Biochemist: The target is a DUF5678 domain-containing protein from Bacteria candidate phyla: MKKRDDLKILYEKVYSEPKYKGKHIIIIGGRIFAAKTGLTASKMLEELIKKHPRSTPSLTYIPKADTLILLK

The starting antibody Fv, numbered sequentially along each chain, is: VH: QVQLQESGGGLVNLGGSMTLSCVASGFTFSDYEMSWVRQTPEKTLELVAAINEKGRYTYYPDTLKGRVTISRDNAKKTLYLQMSSLNFEDTALYYCARQNDELFAIDYWGQGTTVTVSS VL: DIELTQSPPSLPVSLGDQVSISCRSSQSWRLLFINLHLHWYLQKPGQSPKLVIYKVSNRASGVPDRFSGSGSGTDFTLKISRVAAEDLGLYFCSQDLFGRSTFGSGTKLEIK

All structures and binding effects here are inferred by computation, not measured.

Biochemist: What does H: glutamate 102 to valine do?

Structural biologist: Predicted affinity decreases. H:Glu102, in CDR-H3, rests against target Tyr61 and Pro63, whereas valine yields no reliable docking. This site may need a longer, polar side chain.

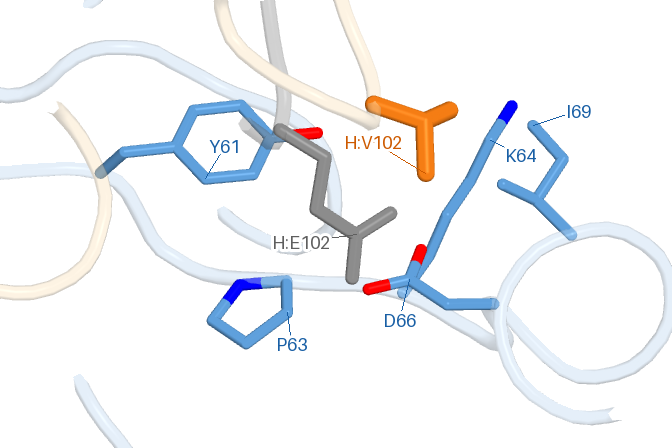
H: glutamate 102 to valine near target Tyr61 and Pro63, with the old side chain gray, the new orange and target residues blue. These views use one predicted model apiece and draw its polar contacts as dashes; a bond that most other predictions lack is treated as absent in the text.

Biochemist: And H: threonine 58 to glutamate?

Structural biologist: The score is essentially unchanged. This CDR-H2 position grazes target Leu39 either way, and glutamate only brushes Lys43, forming no salt bridge. Threonine stays.

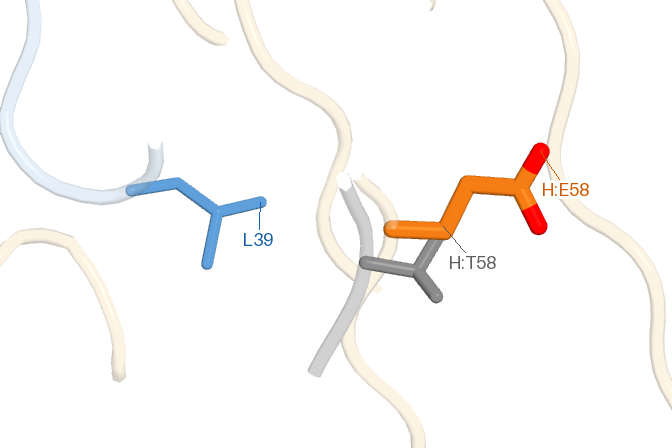
H: threonine 58 to glutamate beside target Leu39.

Biochemist: What about H: aspartate 101 to glutamate?

Structural biologist: It is computed to be neutral, so aspartate remains. Both acids hydrogen-bond to target His24 and the Gly38 backbone, suggesting that the carboxylate matters more than its reach.

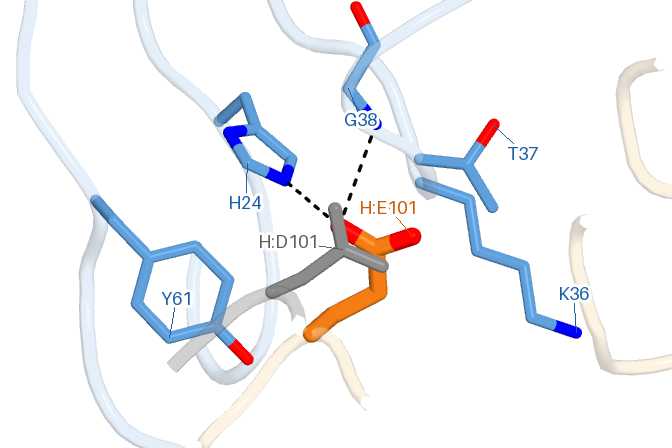
H: aspartate 101 to glutamate among target His24, Thr37, Gly38 and Tyr61.

Biochemist: Next come L: asparagine 35 to glutamine and L: phenylalanine 98 to leucine.

Structural biologist: The pair is superior by the score and becomes the incumbent. Position 35 makes no stable contact either way. In CDR-L3, leucine keeps phenylalanine's contacts with target Gly38, Ser42 and Leu59, loses Ala41 and adds a backbone hydrogen bond with Leu39. A smaller hydrophobe may fit better, though neither mutation is isolated.

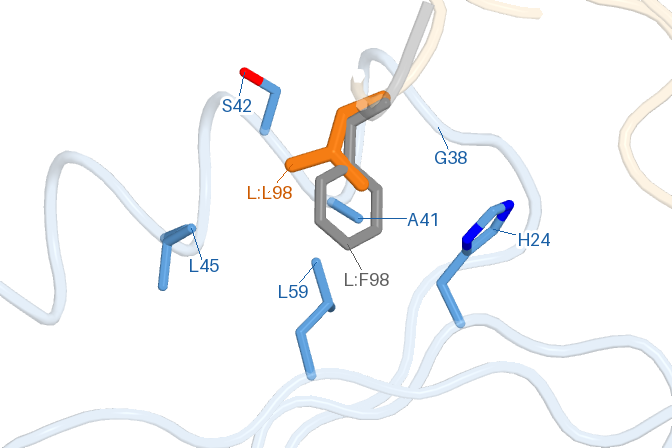
L: phenylalanine 98 to leucine near target Gly38, Ala41, Ser42 and Leu59.

Biochemist: How about H: aspartate 31 to threonine with H: tyrosine 57 to phenylalanine?

Structural biologist: Together they are computed to be unfavorable, leaving no dependable binding geometry. Threonine cannot reproduce H:Asp31's salt bridge with target Lys36, and phenylalanine removes the hydroxyl from a ring lying against Thr40 and Lys43. Either could be responsible.

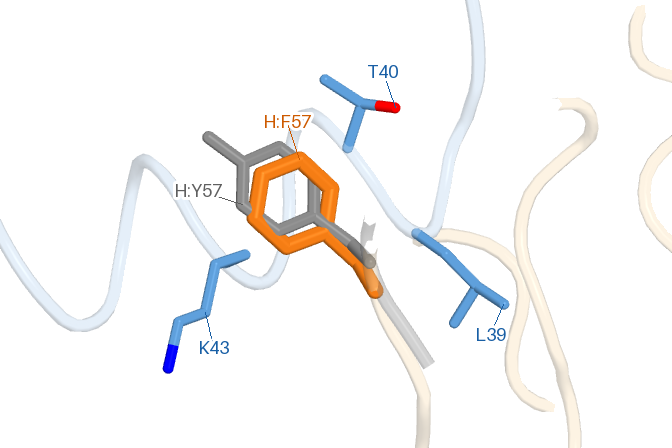
H: tyrosine 57 to phenylalanine beside target Leu39, Thr40 and Lys43.

Biochemist: And H: glutamate 102 to leucine?

Structural biologist: Predicted affinity decreases. In the incumbent, glutamate hydrogen-bonds to target Tyr61 and the Lys64 backbone. Leucine's side chain can do neither and merely skims Thr67. The antibody shifts, losing the Lys36 salt bridge. As with valine, lost polarity is a plausible cause.

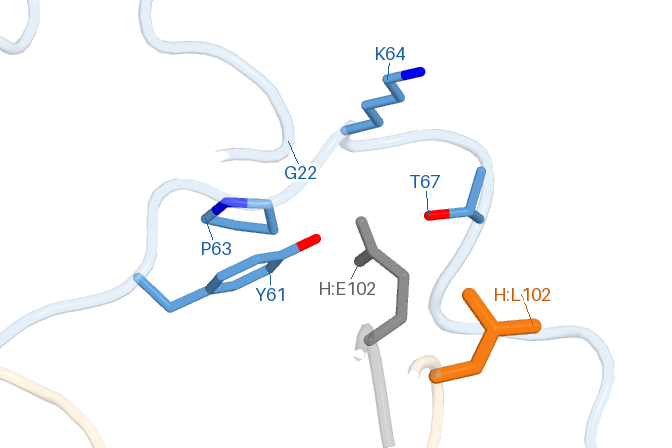
H: glutamate 102 to leucine near target Tyr61, Lys64 and Thr67.

Biochemist: What follows from H: glutamate 33 to phenylalanine plus H: threonine 58 to glutamine?

Structural biologist: The variant is far inferior by the score, and its placement is uncertain. H:Glu33, in CDR-H1, hydrogen-bonds to the target's Leu39 backbone, which a phenyl ring cannot do. H:Thr58 bonds to Lys43 through its own backbone and earlier tolerated glutamate, so I suspect position 33, without proof.

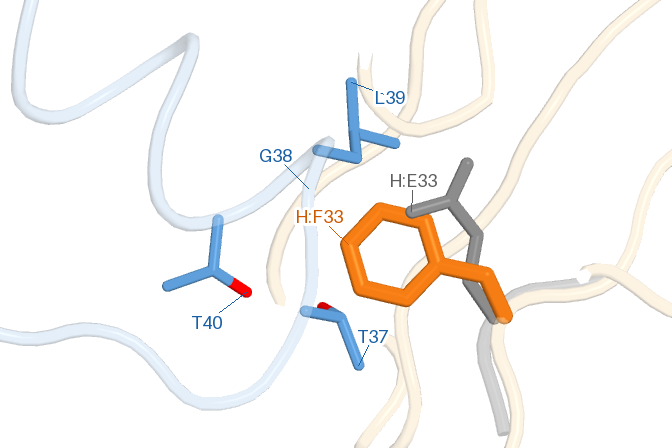
H: glutamate 33 to phenylalanine, overlaid on the earlier pose near target Thr37 and Leu39.

Biochemist: Now H: tyrosine 59 to leucine with H: glutamate 102 to tyrosine?

Structural biologist: Predicted affinity decreases sharply, and no trustworthy complex emerges. H:Tyr59 has only a glancing contact with target Leu39. Losing the acid beside Tyr61 again may matter more, but the effects are not separated.

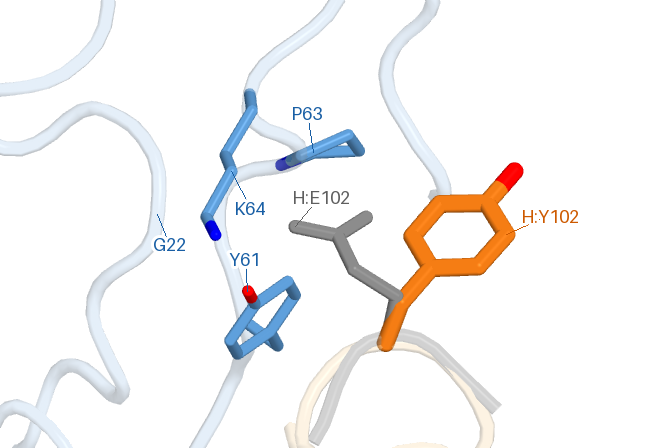
H: glutamate 102 to tyrosine, overlaid on the earlier pose near target Tyr61 and Lys64.

Biochemist: And H: glutamate 102 to valine with L: leucine 32 to phenylalanine?

Structural biologist: That is computed to be strongly unfavorable, again without reliable docking. L:Leu32, in CDR-L1, lies against target Lys3 and Ser58. A ring might crowd them, but valine was already detrimental alone, so phenylalanine's share is unknown.

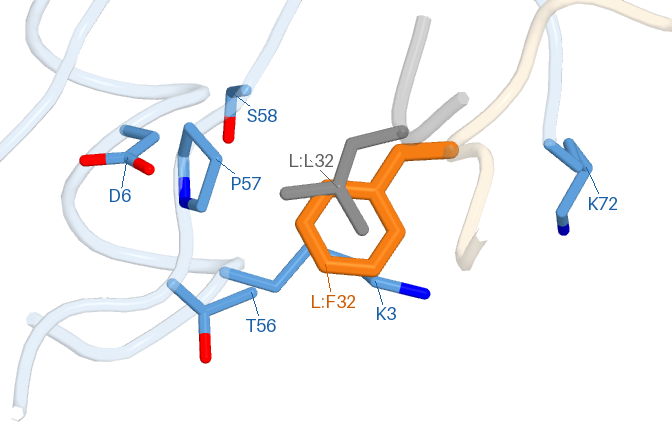
L: leucine 32 to phenylalanine, overlaid on the earlier pose near target Lys3 and Ser58.

Biochemist: What of H: glutamate 33 to aspartate with L: leucine 32 to glutamine?

Structural biologist: Predicted affinity increases greatly, making this the incumbent. The shorter acid keeps the hydrogen bond to the target's Leu39 backbone and adds bonds to Thr37 and the Gly38 backbone. L:Gln32 lies against Lys3 and Thr56, pairing its backbone with Pro57 and Leu59, while L:Ile34 also pairs with Leu59. CDR-L1 appears to fasten along the target strand, though this step cannot divide the credit.

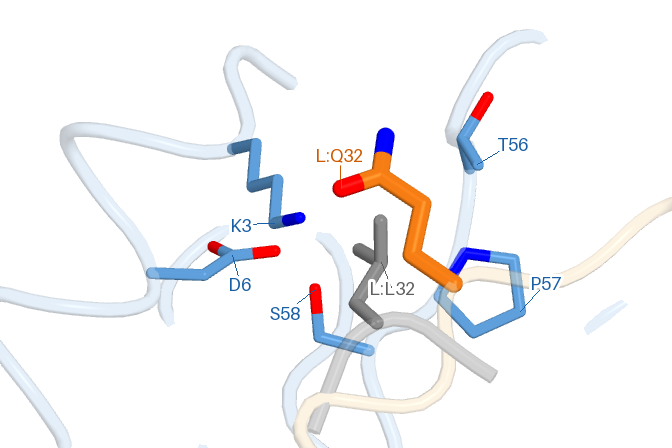
L: leucine 32 to glutamine near target Lys3, Thr56, Pro57 and Ser58.

Biochemist: Then H: aspartate 101 to glutamate with L: glutamine 32 to leucine?

Structural biologist: This is inferior by the score. Glutamate preserves the hydrogen bonds to target His24 and Gly38, but leucine contacts only Ser58 and loses the backbone pairing. Since the acid swap was neutral earlier, glutamine probably helps hold the loop against the strand.

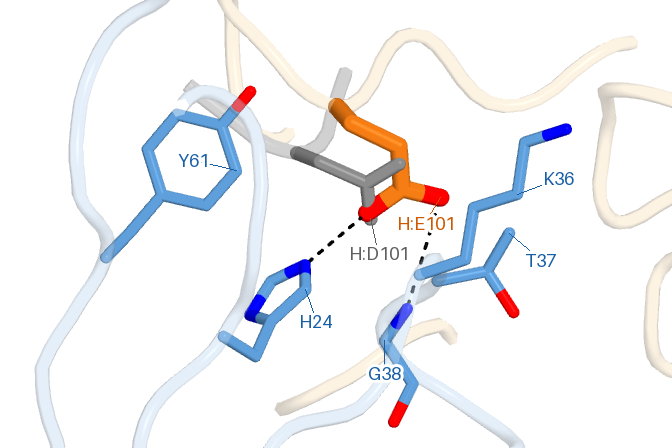
H: aspartate 101 to glutamate beside target His24, Gly38 and Tyr61.

Biochemist: What does L: tyrosine 54 to arginine do?

Structural biologist: Predicted affinity holds about level. Neither residue at this framework position engages the target consistently, and tyrosine stays.

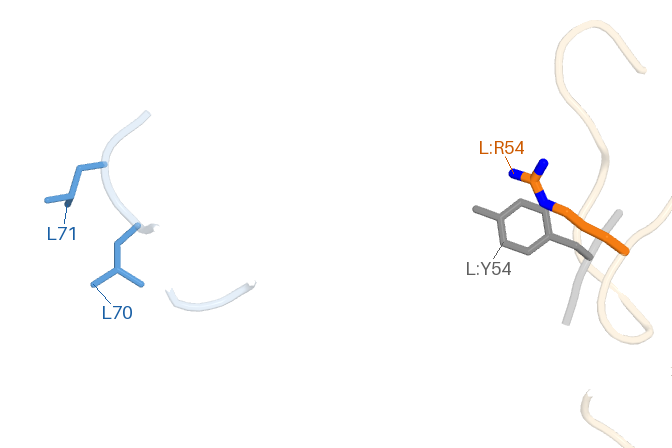
L: tyrosine 54 to arginine near target Leu70 and Leu71.

Biochemist: And H: phenylalanine 104 to leucine?

Structural biologist: It is computed to be favorable and is carried forward. This CDR-H3 residue keeps its contact with target Tyr61 and gives up His24, while H:Glu102 gains contact with Lys64. Less bulk may let the loop settle, but the contacts offer no clear explanation.

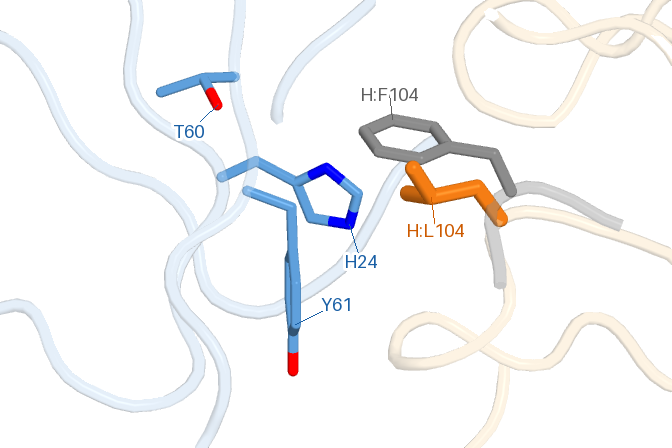
H: phenylalanine 104 to leucine near target His24, Thr60 and Tyr61.

Biochemist: How about H: glutamate 53 to aspartate with H: aspartate 101 to glutamate?

Structural biologist: The score scarcely moves, so the incumbent stands. In CDR-H2, H:Asp53 trades hydrogen bonds with target Thr37 and Thr40 for a salt bridge to Lys36, perhaps an even exchange. Position 101 keeps its hydrogen bonds.

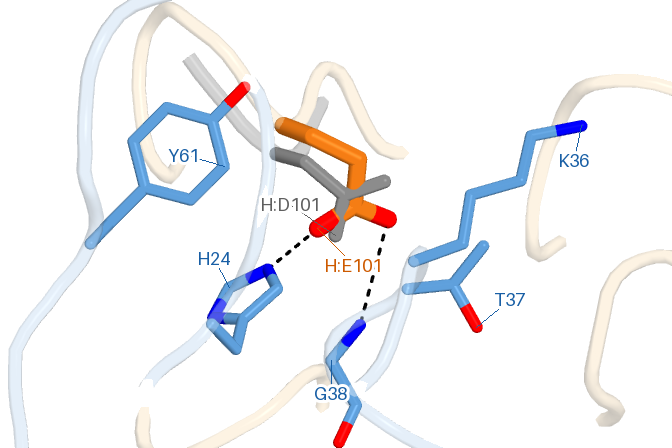
H: aspartate 101 to glutamate near target His24, Lys36, Thr37 and Gly38.

Biochemist: What about L: histidine 37 to proline?

Structural biologist: Predicted affinity increases, and proline is kept. Neither residue has a lasting target contact, so the effect seems indirect, perhaps through a stiffer CDR-L1. L:Ile34 now nestles against target Leu59, L:Gln35 hydrogen-bonds to Thr60 and L:Leu98 reaches His24, although heavy-chain hydrogen bonds to Thr40 and Tyr61 are lost.

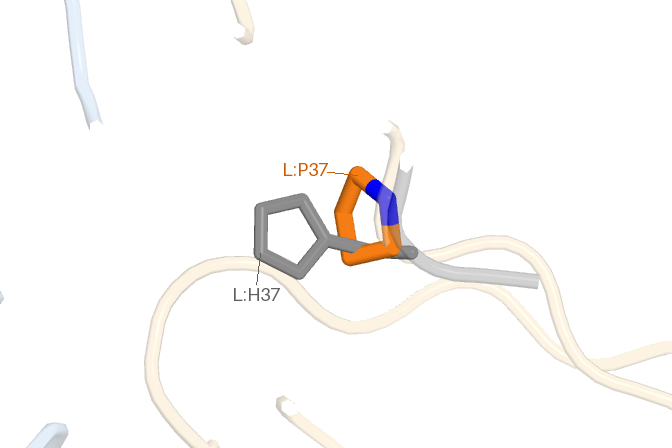
L: histidine 37 to proline, with no target residue close enough to draw.

Biochemist: And H: aspartate 101 to glutamate with L: glutamine 35 to histidine?

Structural biologist: They are far inferior by the score. Glutamate retains aspartate's contacts. L:Gln35 hydrogen-bonds to target Thr60 and the Tyr61 backbone, whereas histidine only brushes Thr60. Losing the flexible amide is the likelier cause, though it is not isolated.

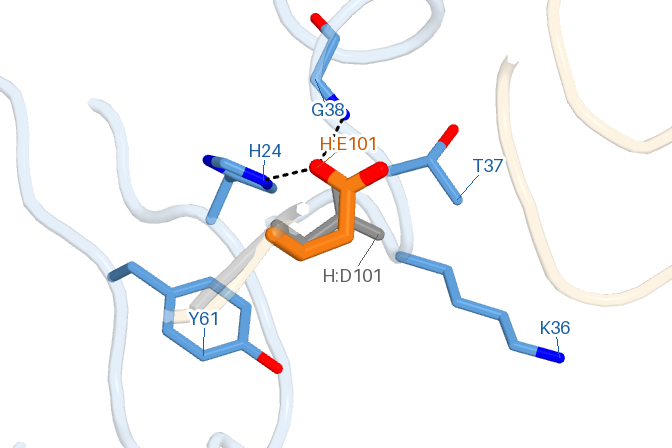
H: aspartate 101 to glutamate alongside target His24, Thr37 and Tyr61.

Biochemist: Which design is best overall?

Structural biologist: The incumbent carrying H:Asp33, H:Leu104, L:Gln32, L:Gln35, L:Pro37 and L:Leu98. It is far superior to the start by the score, with a confidently predicted interface: VH: QVQLQESGGGLVNLGGSMTLSCVASGFTFSDYDMSWVRQTPEKTLELVAAINEKGRYTYYPDTLKGRVTISRDNAKKTLYLQMSSLNFEDTALYYCARQNDELLAIDYWGQGTTVTVSS VL: DIELTQSPPSLPVSLGDQVSISCRSSQSWRLQFIQLPLHWYLQKPGQSPKLVIYKVSNRASGVPDRFSGSGSGTDFTLKISRVAAEDLGLYFCSQDLLGRSTFGSGTKLEIK

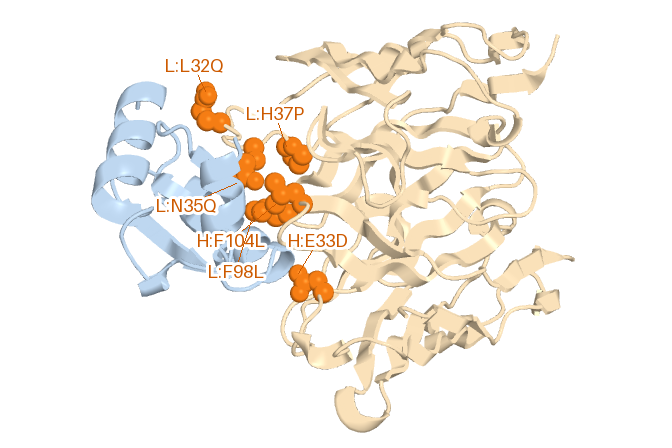
The final complex, with the target pale blue, the binder pale orange and side chains differing from the start as orange spheres.

Biochemist: What does this target want from a binder?

Structural biologist: The predictions favor heavy-chain acids: H:Asp31 opposite target Lys36, H:Asp33 bonding to the stretch from Thr37 to Leu39, either acid at H:101 for His24 and Gly38, and H:Glu102 beside Tyr61. They favor CDR-L1 running along the target strand around Leu59, with glutamines at L:32 and L:35 and proline at L:37 apparently supporting it. Leucine is preferred to phenylalanine at H:104, and possibly at L:98.

They argue against hydrophobic replacements for H:Glu102. More tentatively, since these come from paired mutations, avoid rings at H:33 and L:35, leucine at L:32, and changing H:Asp31 and H:Tyr57 together.